# A nanobody against methylamine utilization protein

The target was methylamine utilization protein from Rhodospirillales.

Target sequence: MRKAIALLTMGLITVGSTVWACSIVVEQRNRSFLQKEISIKIGDKVIFVNSDDYGHNVYSETDGSSFDIGLQEPGERLSVVFDTPGTVEVKCRIHPRMQLTVEVVE

Starting nanobody, numbered sequentially along the chain: QVQLVESGGGSVQAGGSLRLSCAASGKTLSNYVVGWFRQAPGKEREGVAALSIFNGKTYYADSVKGRFTVSLDNAKNTVYLQMNSLKPEDTALYYCAAVRATAGAVLNPRDYSYWGQGTQVTVSA

Predicted starting complex, target first:
């Protein structure tokens, strides 16, 4: 069962610096990330969805933001939190032409 | 999914040592980042140490560098935190956490998906 309801009861005040995590979906299809560039806030999650019938991967070697989710099976949805401001270059180890730029802003 | 169970907490005098264990079940942690976190009463949960299993890198908070060591036993699917030269300031509830991947500060608790229930460490003066 979902437990996210408690986060919504904190109330949103446009004046305060109330940060809450948002999710952005990036689909991988035809050996491509469907977006070429996205802009997100610190602490947002990117949900990577493999919509091909073969394996993918999501990784980065950007200093301070390196990660590697390993093998991503067909249909798999995997979240990565981006918690360092800056530009993160995201790639696939299996398909070298796949690139996504993630701009993480304050 | 991944279940994490901490053990090895207890009471020790300042200058002593403890080894915490984080046993994982459900999945092998081969591409996970495993972190140790602690929370003292009235304080925010803070990162202590982490191990990125996919590349073997270790990370430490400045306050514990040189005193704490994180390690992995693959056969037992268990991550350890060796805590040496303990200080009263190290007194806290210690948590093990895991995440498939994180693109940022490895010691940030908000990045982690799976959490253990915690084990108490008390260091007397």
């Amino acid at each position: 069962m979902r437990k996210a309801i408690a986060l919504l009861t904190m109330g949103l005040i446009t004046v305060g610096s109330t940060v809450w995590a948002c999710s952005i979906v990036v689909e991988q299809r035809n050996r491509s990330f469907l977006q070429k560039e996205i802009s997100i806030k610190i602490g947002d999650k990117v949900i990577f969805v493999n919509s091909d019938d073969y394996g993918h991967n999501v990784y980065s070697e950007t200093d301070g933001s390196s990660f590697d989710i390993g093998l991503q099976e067909p249909g798999e949805r995997l979240s990565v939190v981006f918690d360092t401001p800056g530009t993160v270059e995201v790639k696939c180890r299996i398909h070298p032409r796949m690139q996504l730029t993630v701009e993480v802003v304050e | 999914q991944v279940q994490l169970v901490e053990s090895g907490g207890g009471s020790v005098q300042a200058g002593g040592s403890l080894r915490l264990s984080c046993a994982a079940s459900g999945k092998t942690l081969s591409n996970y980042v495993v972190g140790w976190f602690r929370q003292a009463p009235g304080k925010e949960r803070e990162g202590v140490a982490a191990l990125s299993i996919f590349n073997g890198k270790t990370y430490y908070a400045d306050s514990v560098k040189g005193r704490f060591t994180v390690s992995l036993d693959n056969a037992k699917n268990t991550v350890y935190l060796q805590m040496n030269s303990l200080k009263p300031e190290d007194t806290a509830l210690y948590y093990c956490a895991a995440v498939r991947a994180t693109a940022g500060a490895v010691l940030n608790p908000r990045d982690y998906s799976y959490w253990g229930q915690g084990t108490q460490v008390t260091v007397s003066a």

All structures and effects here were computed, and none was confirmed by experiment.

## CDR3 along the target's strand and loops

The first mutant modeled was p.Asp111His, and it appeared to enhance binding. The nanobody's Asp111 had rested on the target's Val81, with its negative charge close to the target's Asp83. Histidine kept the Val81 contact while packing against Asp83 and hydrogen bonding to it, so a likely repulsion gave way to a polar partnership. This mutant became the baseline.

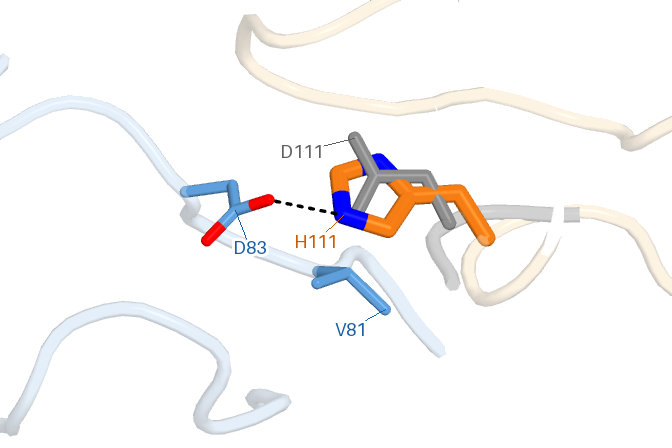
The p.Asp111His edit beside Val81 and Asp83, with the old side chain gray, the new one orange and target residues blue. Only one of the repeated predictions is pictured each time, with dashes for its possible hydrogen bonds; the text goes by what most predictions agree on, which may be fewer bonds.

The p.Ala103Arg mutant was predicted to come out far behind the baseline. Ala103 had nestled against the target's Ser65, Phe67 and Phe82, its backbone hydrogen bonded to those of Val81 and Asp83. With arginine, no reliable complex emerged, probably because a long, charged side chain could not fit where a methyl group had.

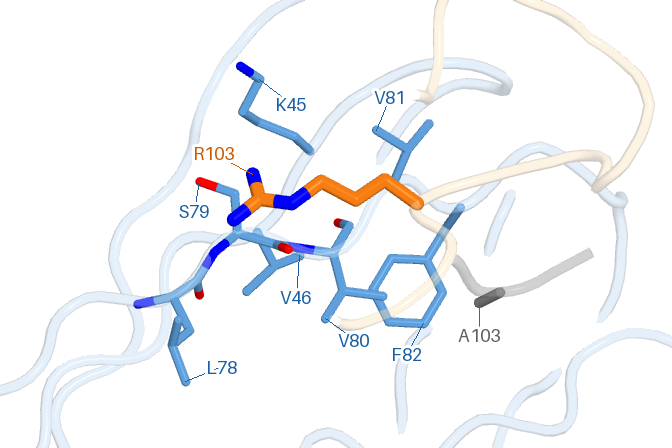
The p.Ala103Arg edit laid onto the earlier pose, near target residues Leu78 to Phe82.

The p.Arg100Lys and p.Gly104Pro mutant looked like a much worse binder in the prediction. Arg100 had hydrogen bonded to the backbone of the target's Ile69 and Leu71, packed on Ile69 and Leu78, and formed a salt bridge with Glu76. Lysine keeps the charge but lacks arginine's spread of donors, while proline stiffens the backbone. Either could explain why the mutant found no convincing placement.

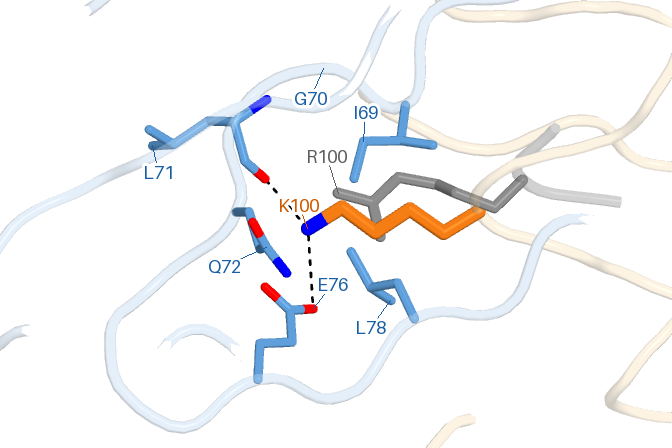
The p.Arg100Lys edit with target residues Ile69, Leu71, Glu76 and Leu78.

By the model's reckoning, p.Phe54Lys with p.Thr102Leu made a weaker binder than the baseline. In CDR2, Phe54 had leaned on the target's Asp68, which lysine only grazed despite its opposite charge. Thr102 had brushed the target's Ser66, Phe67, Val80 and Val81, and leucine reached only the first two. A new salt bridge from the nanobody's Lys27 to the target's Glu76 evidently did not compensate.

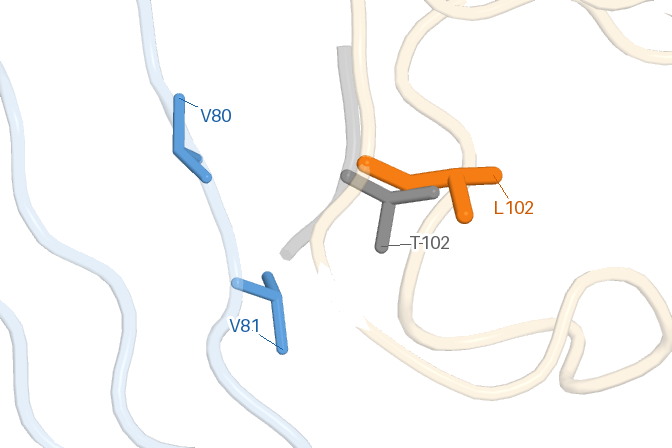
The p.Thr102Leu edit beside the target's Val80 and Val81.

All told, the p.Ala103Gly mutant was predicted to bind more weakly. Glycine kept the backbone bond to the target's Val81 and made one to Ser65, but lost the bond to Asp83 and the packing on Ser65, Phe67 and Phe82. Alanine's methyl group therefore seemed to fill a small hydrophobic recess, which glycine left empty and arginine overfilled.

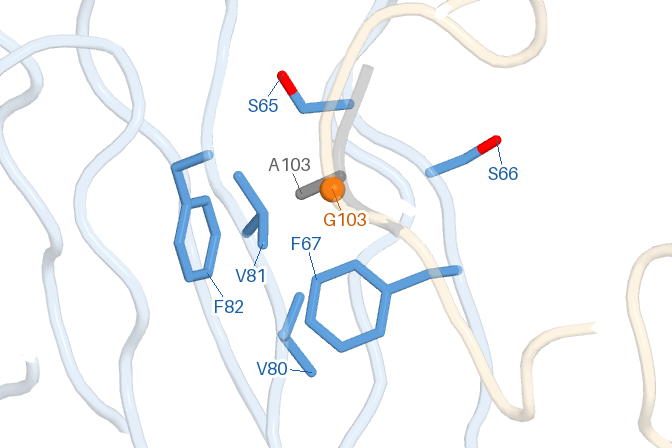
The p.Ala103Gly edit among the target's Ser65, Phe67, Val81 and Phe82.

Modeled together, p.Ala101Leu and p.Ala103Glu appeared to impair binding severely. Both alanines had packed on the target's Phe67, with Ala101 also touching Ile69, and the mutant had no dependable pose. Leucine may have crowded that surface, or glutamate may have forced a charge against the aromatic rings.

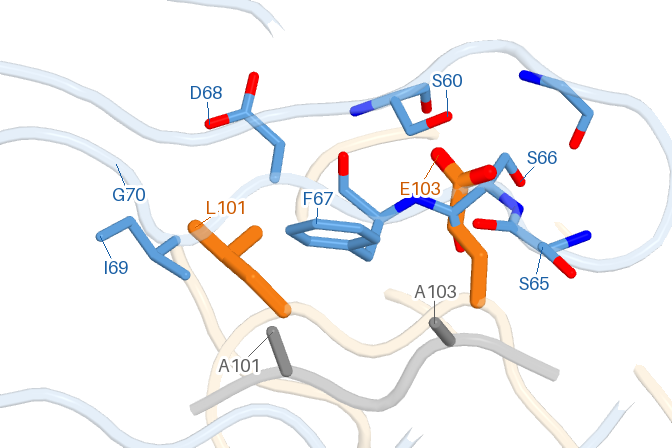
The p.Ala101Leu and p.Ala103Glu edits laid onto the earlier pose, near target residues Ser65 to Gly70.

Pairing p.Thr102Ile with p.Gly104Arg gave a mutant expected to trail the baseline by a wide margin, with no credible arrangement on the target. Both original residues had made only glancing contacts, Gly104 with the target's Gly64, Ser65 and Thr84. Light contact need not mean spare room, and arginine may have been too bulky, although isoleucine could have contributed.

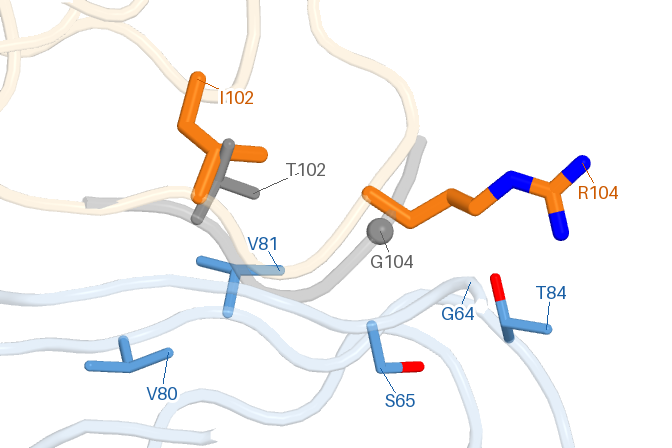
The p.Thr102Ile and p.Gly104Arg edits near the target's Gly64, Ser65, Val80, Val81 and Thr84.

The p.Ala103Asn and p.His111Leu mutant looked far worse than the baseline as a predicted binder, and its position was uncertain. Asparagine brought a larger, polar group to the recess by the target's Phe67 and Phe82, while leucine could not supply histidine's hydrogen bond to Asp83. Both were plausible liabilities.

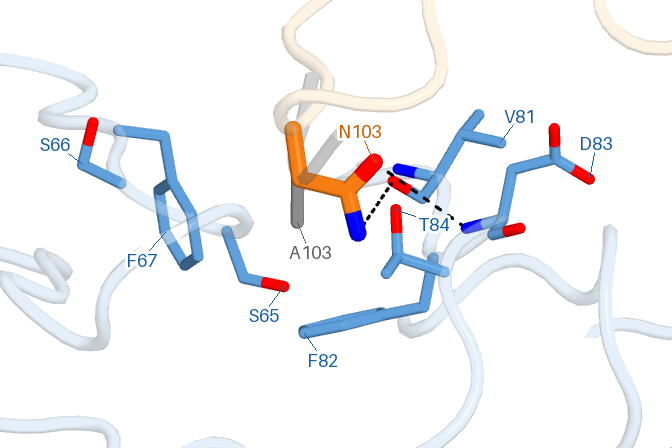
The p.Ala103Asn edit near the target's Ser65, Phe67, Phe82 and Asp83.

The model judged p.Arg100Leu with p.Gly104Asn a much weaker binder and could not place it with confidence. Leucine might have imitated arginine's packing on the target's Ile69 and Leu78, but it offered neither side-chain hydrogen bonds nor a charge for Glu76. Asparagine also added bulk at 104, so the cause remained ambiguous.

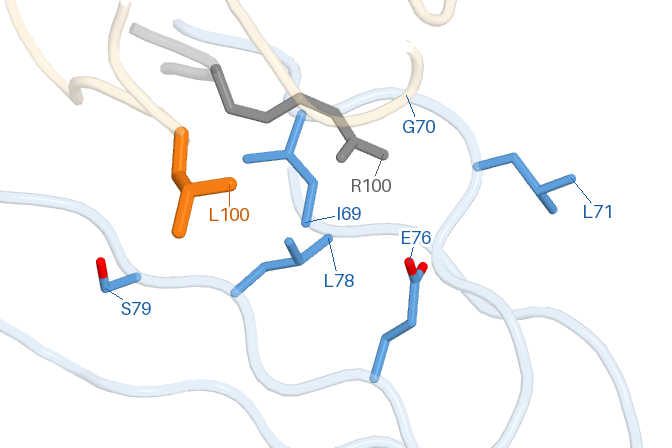
The p.Arg100Leu edit with the target's Ile69, Leu71, Glu76 and Leu78.

Overall, the p.Phe54Lys and p.Thr102Asp mutant was computed to bind far more weakly. Lys54 had still allowed a defined complex alongside Leu102, but with Asp102 there was none. That comparison implicated the aspartate, perhaps because a carboxylate is costly to shield from water beside the target's Phe67, Val80 and Val81.

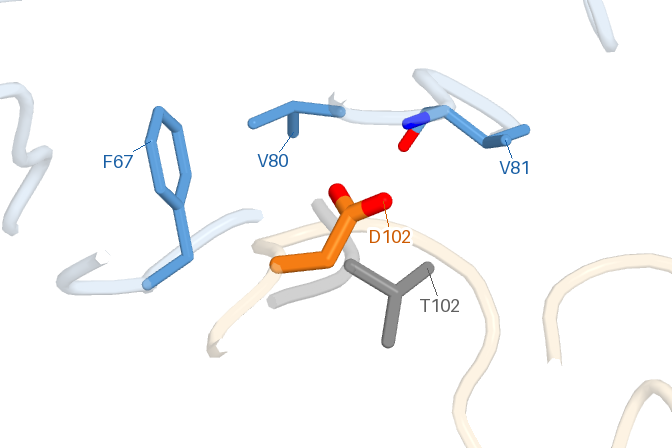
The p.Thr102Asp edit laid onto the earlier pose, beside the target's Phe67, Val80 and Val81.

When p.Gly104Ser was modeled alone, it appeared to impair binding. Where glycine had barely met the target, serine hydrogen bonded to the backbone of Asp83 and Thr84 and packed on Asp83. The nanobody's Asn31 also gained packing on the target's Ile69. These additions did not explain the decline; possibly the loop needed a conformation that glycine adopts more easily.

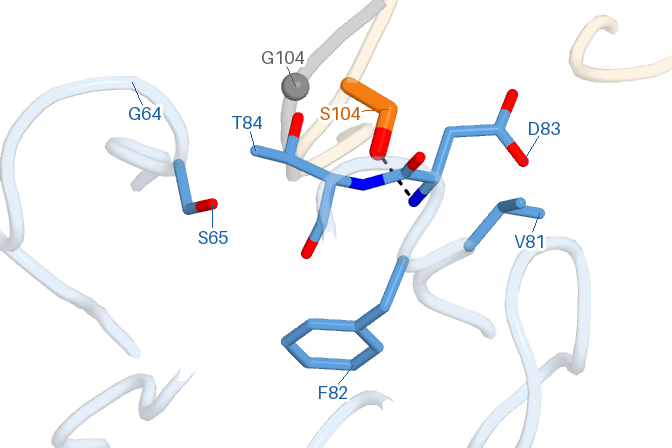
The p.Gly104Ser edit near the target's Gly64, Ser65, Asp83 and Thr84.

The p.Arg100Gln and p.Ala101Tyr mutant was expected to finish far behind the baseline, and no trustworthy pose was found. Glutamine is shorter than arginine and has no charge for the target's Glu76. Tyrosine put a large ring where a methyl group had met the target's Phe67 and Ile69. Either might have unseated CDR3.

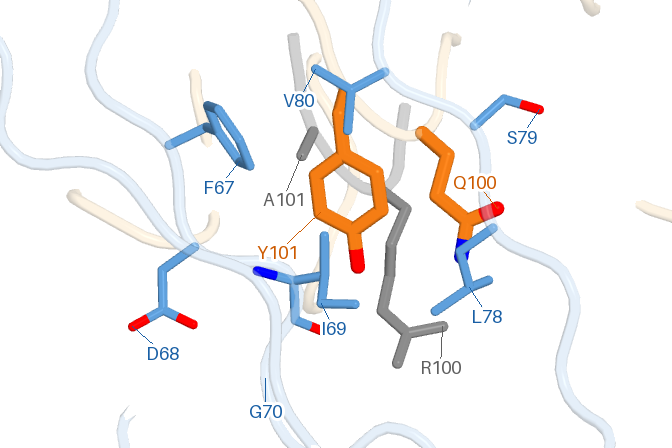
The p.Ala101Tyr and p.Arg100Gln edits near the target's Phe67, Ile69 and Leu78.

The p.Gly104Ala mutant looked like a worse binder in the model. Alanine packed on the target's Val81 and Asp83 and made a backbone bond to Val81, and the nanobody's Asn31 again met the target's Ile69. However, His111 lost its packing on Asp83. As with serine, the extra local contacts brought no benefit, suggesting that even a small side chain disturbed the loop.

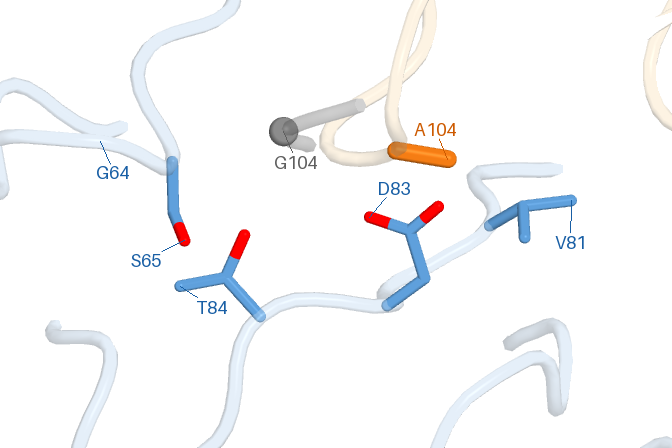
The p.Gly104Ala edit near the target's Gly64, Ser65, Val81, Asp83 and Thr84.

## CDR1 and the contact with the target's Asp83

By the model's estimate, p.Asn31Thr with p.Ala105Arg made a stronger binder than the baseline. In CDR1, threonine skimmed the target's Asp68, Ile69 and Gly70 just as asparagine had. Arg105 retained alanine's packing on the target's Asp83 and added a hydrogen bond to it from its own backbone. A positive charge might suit that acidic neighbor, but no salt bridge appeared and neither edit was tried alone. Both were carried into the new baseline.

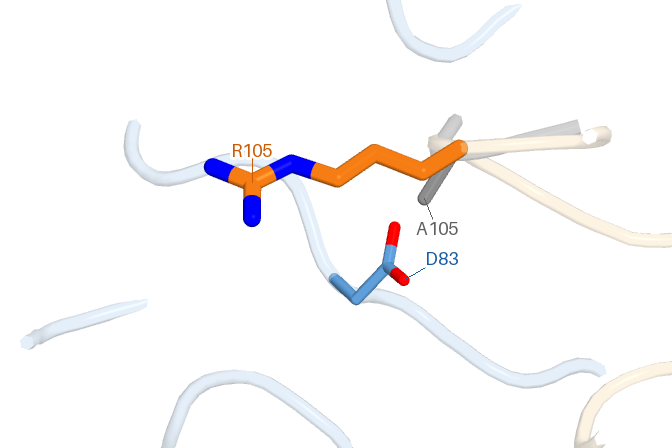
The p.Ala105Arg edit beside the target's Asp83.

## The core of CDR3

On balance, the p.Arg100Lys and p.Gly104Tyr mutant was predicted to bind much more weakly than this baseline, with no settled pose. Arg100 had still been linking the target's Ile69 and Leu71 backbone to Glu76, a network lysine would struggle to span. Tyrosine, meanwhile, occupied a position where even alanine had been unfavorable.

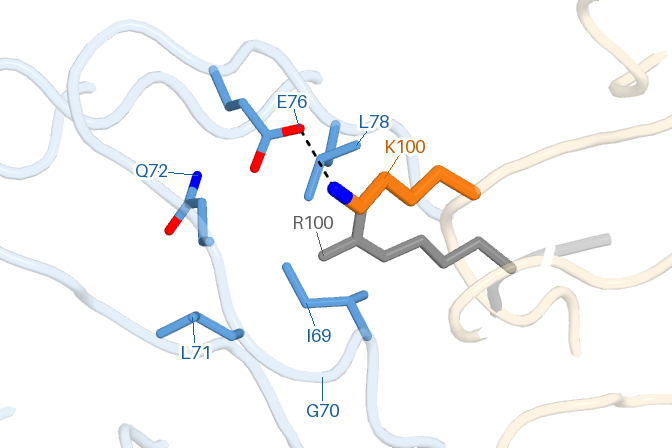
The p.Arg100Lys edit among the target's Ile69, Leu71, Glu76 and Leu78.

In the model, p.Arg100Met with p.Ala101Leu appeared to damage binding badly and left the complex ill defined. Methionine offered a flexible chain for the target's Leu78 but none of arginine's polar interactions. Leucine again enlarged the residue facing the target's Phe67 and Ile69, and the two effects could not be separated.

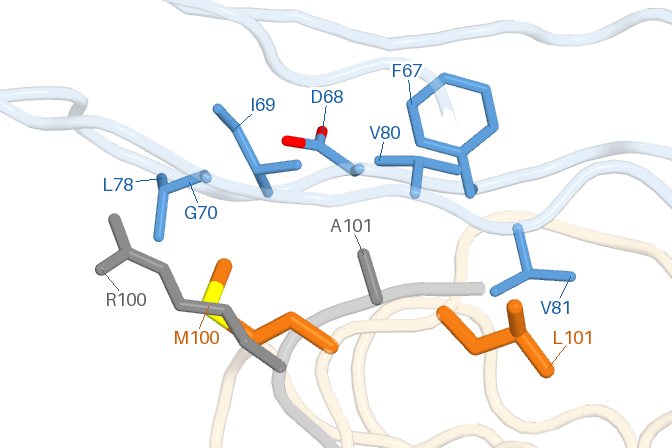
The p.Arg100Met and p.Ala101Leu edits laid onto the earlier pose, near the target's Phe67, Ile69 and Leu78.

The p.Ala103Leu and p.Gly104Ala mutant was forecast to land well short of the baseline, a large loss with no reliable pose. Ala104 alone had cost less on the previous baseline, which pointed toward leucine. The recess by the target's Ser65, Phe67 and Phe82 seemed too small even for a hydrophobic replacement.

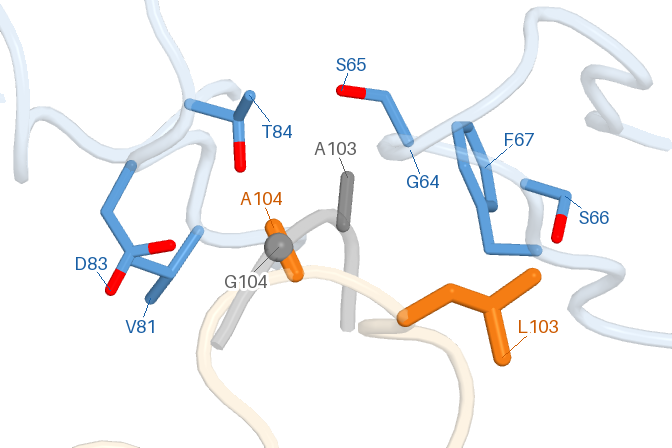
The p.Ala103Leu and p.Gly104Ala edits laid onto the earlier pose, near the target's Ser65, Phe67, Val81 and Asp83.

## CDR2 and the edge of the interface

The p.Ser52Lys and p.Arg110Ser mutant looked like a better binder in the prediction. Ser52 had made no consistent contact, whereas the longer lysine hydrogen bonded to both the backbone and side chain of the target's Ser66. Ser110 gave up arginine's faint contacts with the target's Ala21 and Gly43. Nearby, the nanobody's Gly104 gained a backbone bond to the target's Val81, while Ala103 lost its bond to Asp83. The lysine was a plausible, though unisolated, source of the gain, and both edits were kept.

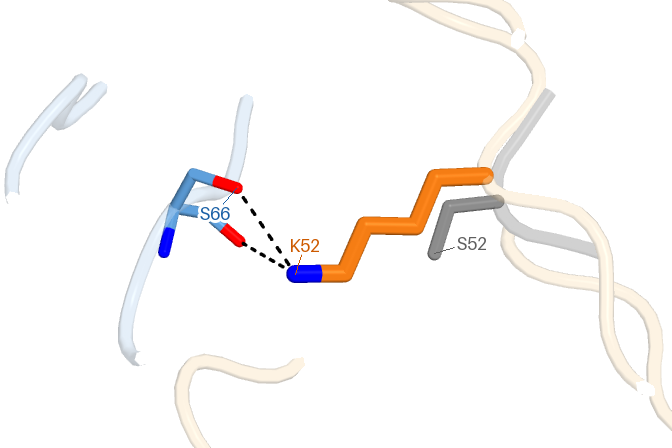
The p.Ser52Lys edit beside the target's Ser66.

## The whole interface

That last mutant was the best overall, combining p.Asn31Thr, p.Ser52Lys, p.Ala105Arg, p.Arg110Ser and p.Asp111His. It was predicted to bind far better than the starting nanobody, with a confidently modeled interface.

Final sequence: QVQLVESGGGSVQAGGSLRLSCAASGKTLSTYVVGWFRQAPGKEREGVAALKIFNGKTYYADSVKGRFTVSLDNAKNTVYLQMNSLKPEDTALYYCAAVRATAGRVLNPSHYSYWGQGTQVTVSA

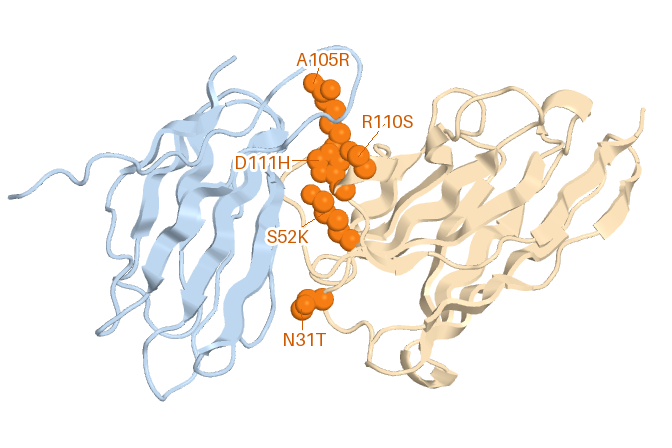
The final complex, with the target pale blue, the nanobody pale orange and side chains that differ from the start as orange spheres.

The predictions favored a closely fitted CDR3 with small central residues. The clearest preferences were for alanine at 103, against the target's Phe67 and Phe82, and glycine at 104, both ultimately bonded to the backbone of the target's Val81. Arg100, spanning the target's Ile69, Leu71 and Glu76, and Ala101, on Phe67 and Ile69, also seemed worth keeping, although neither was edited alone.

Around that core, the predictions favored hydrogen-bonding partners: His111 and Arg105 for the target's Asp83, and Lys52 for its Ser66, with only the histidine tested in isolation. Phe54 remained as packing for the target's Ser66 to Asp68. The changes to avoid were extra bulk at 101, 103 or 104, loss of the methyl group at 103, replacement of Arg100, and an acidic side chain at 102 or 111.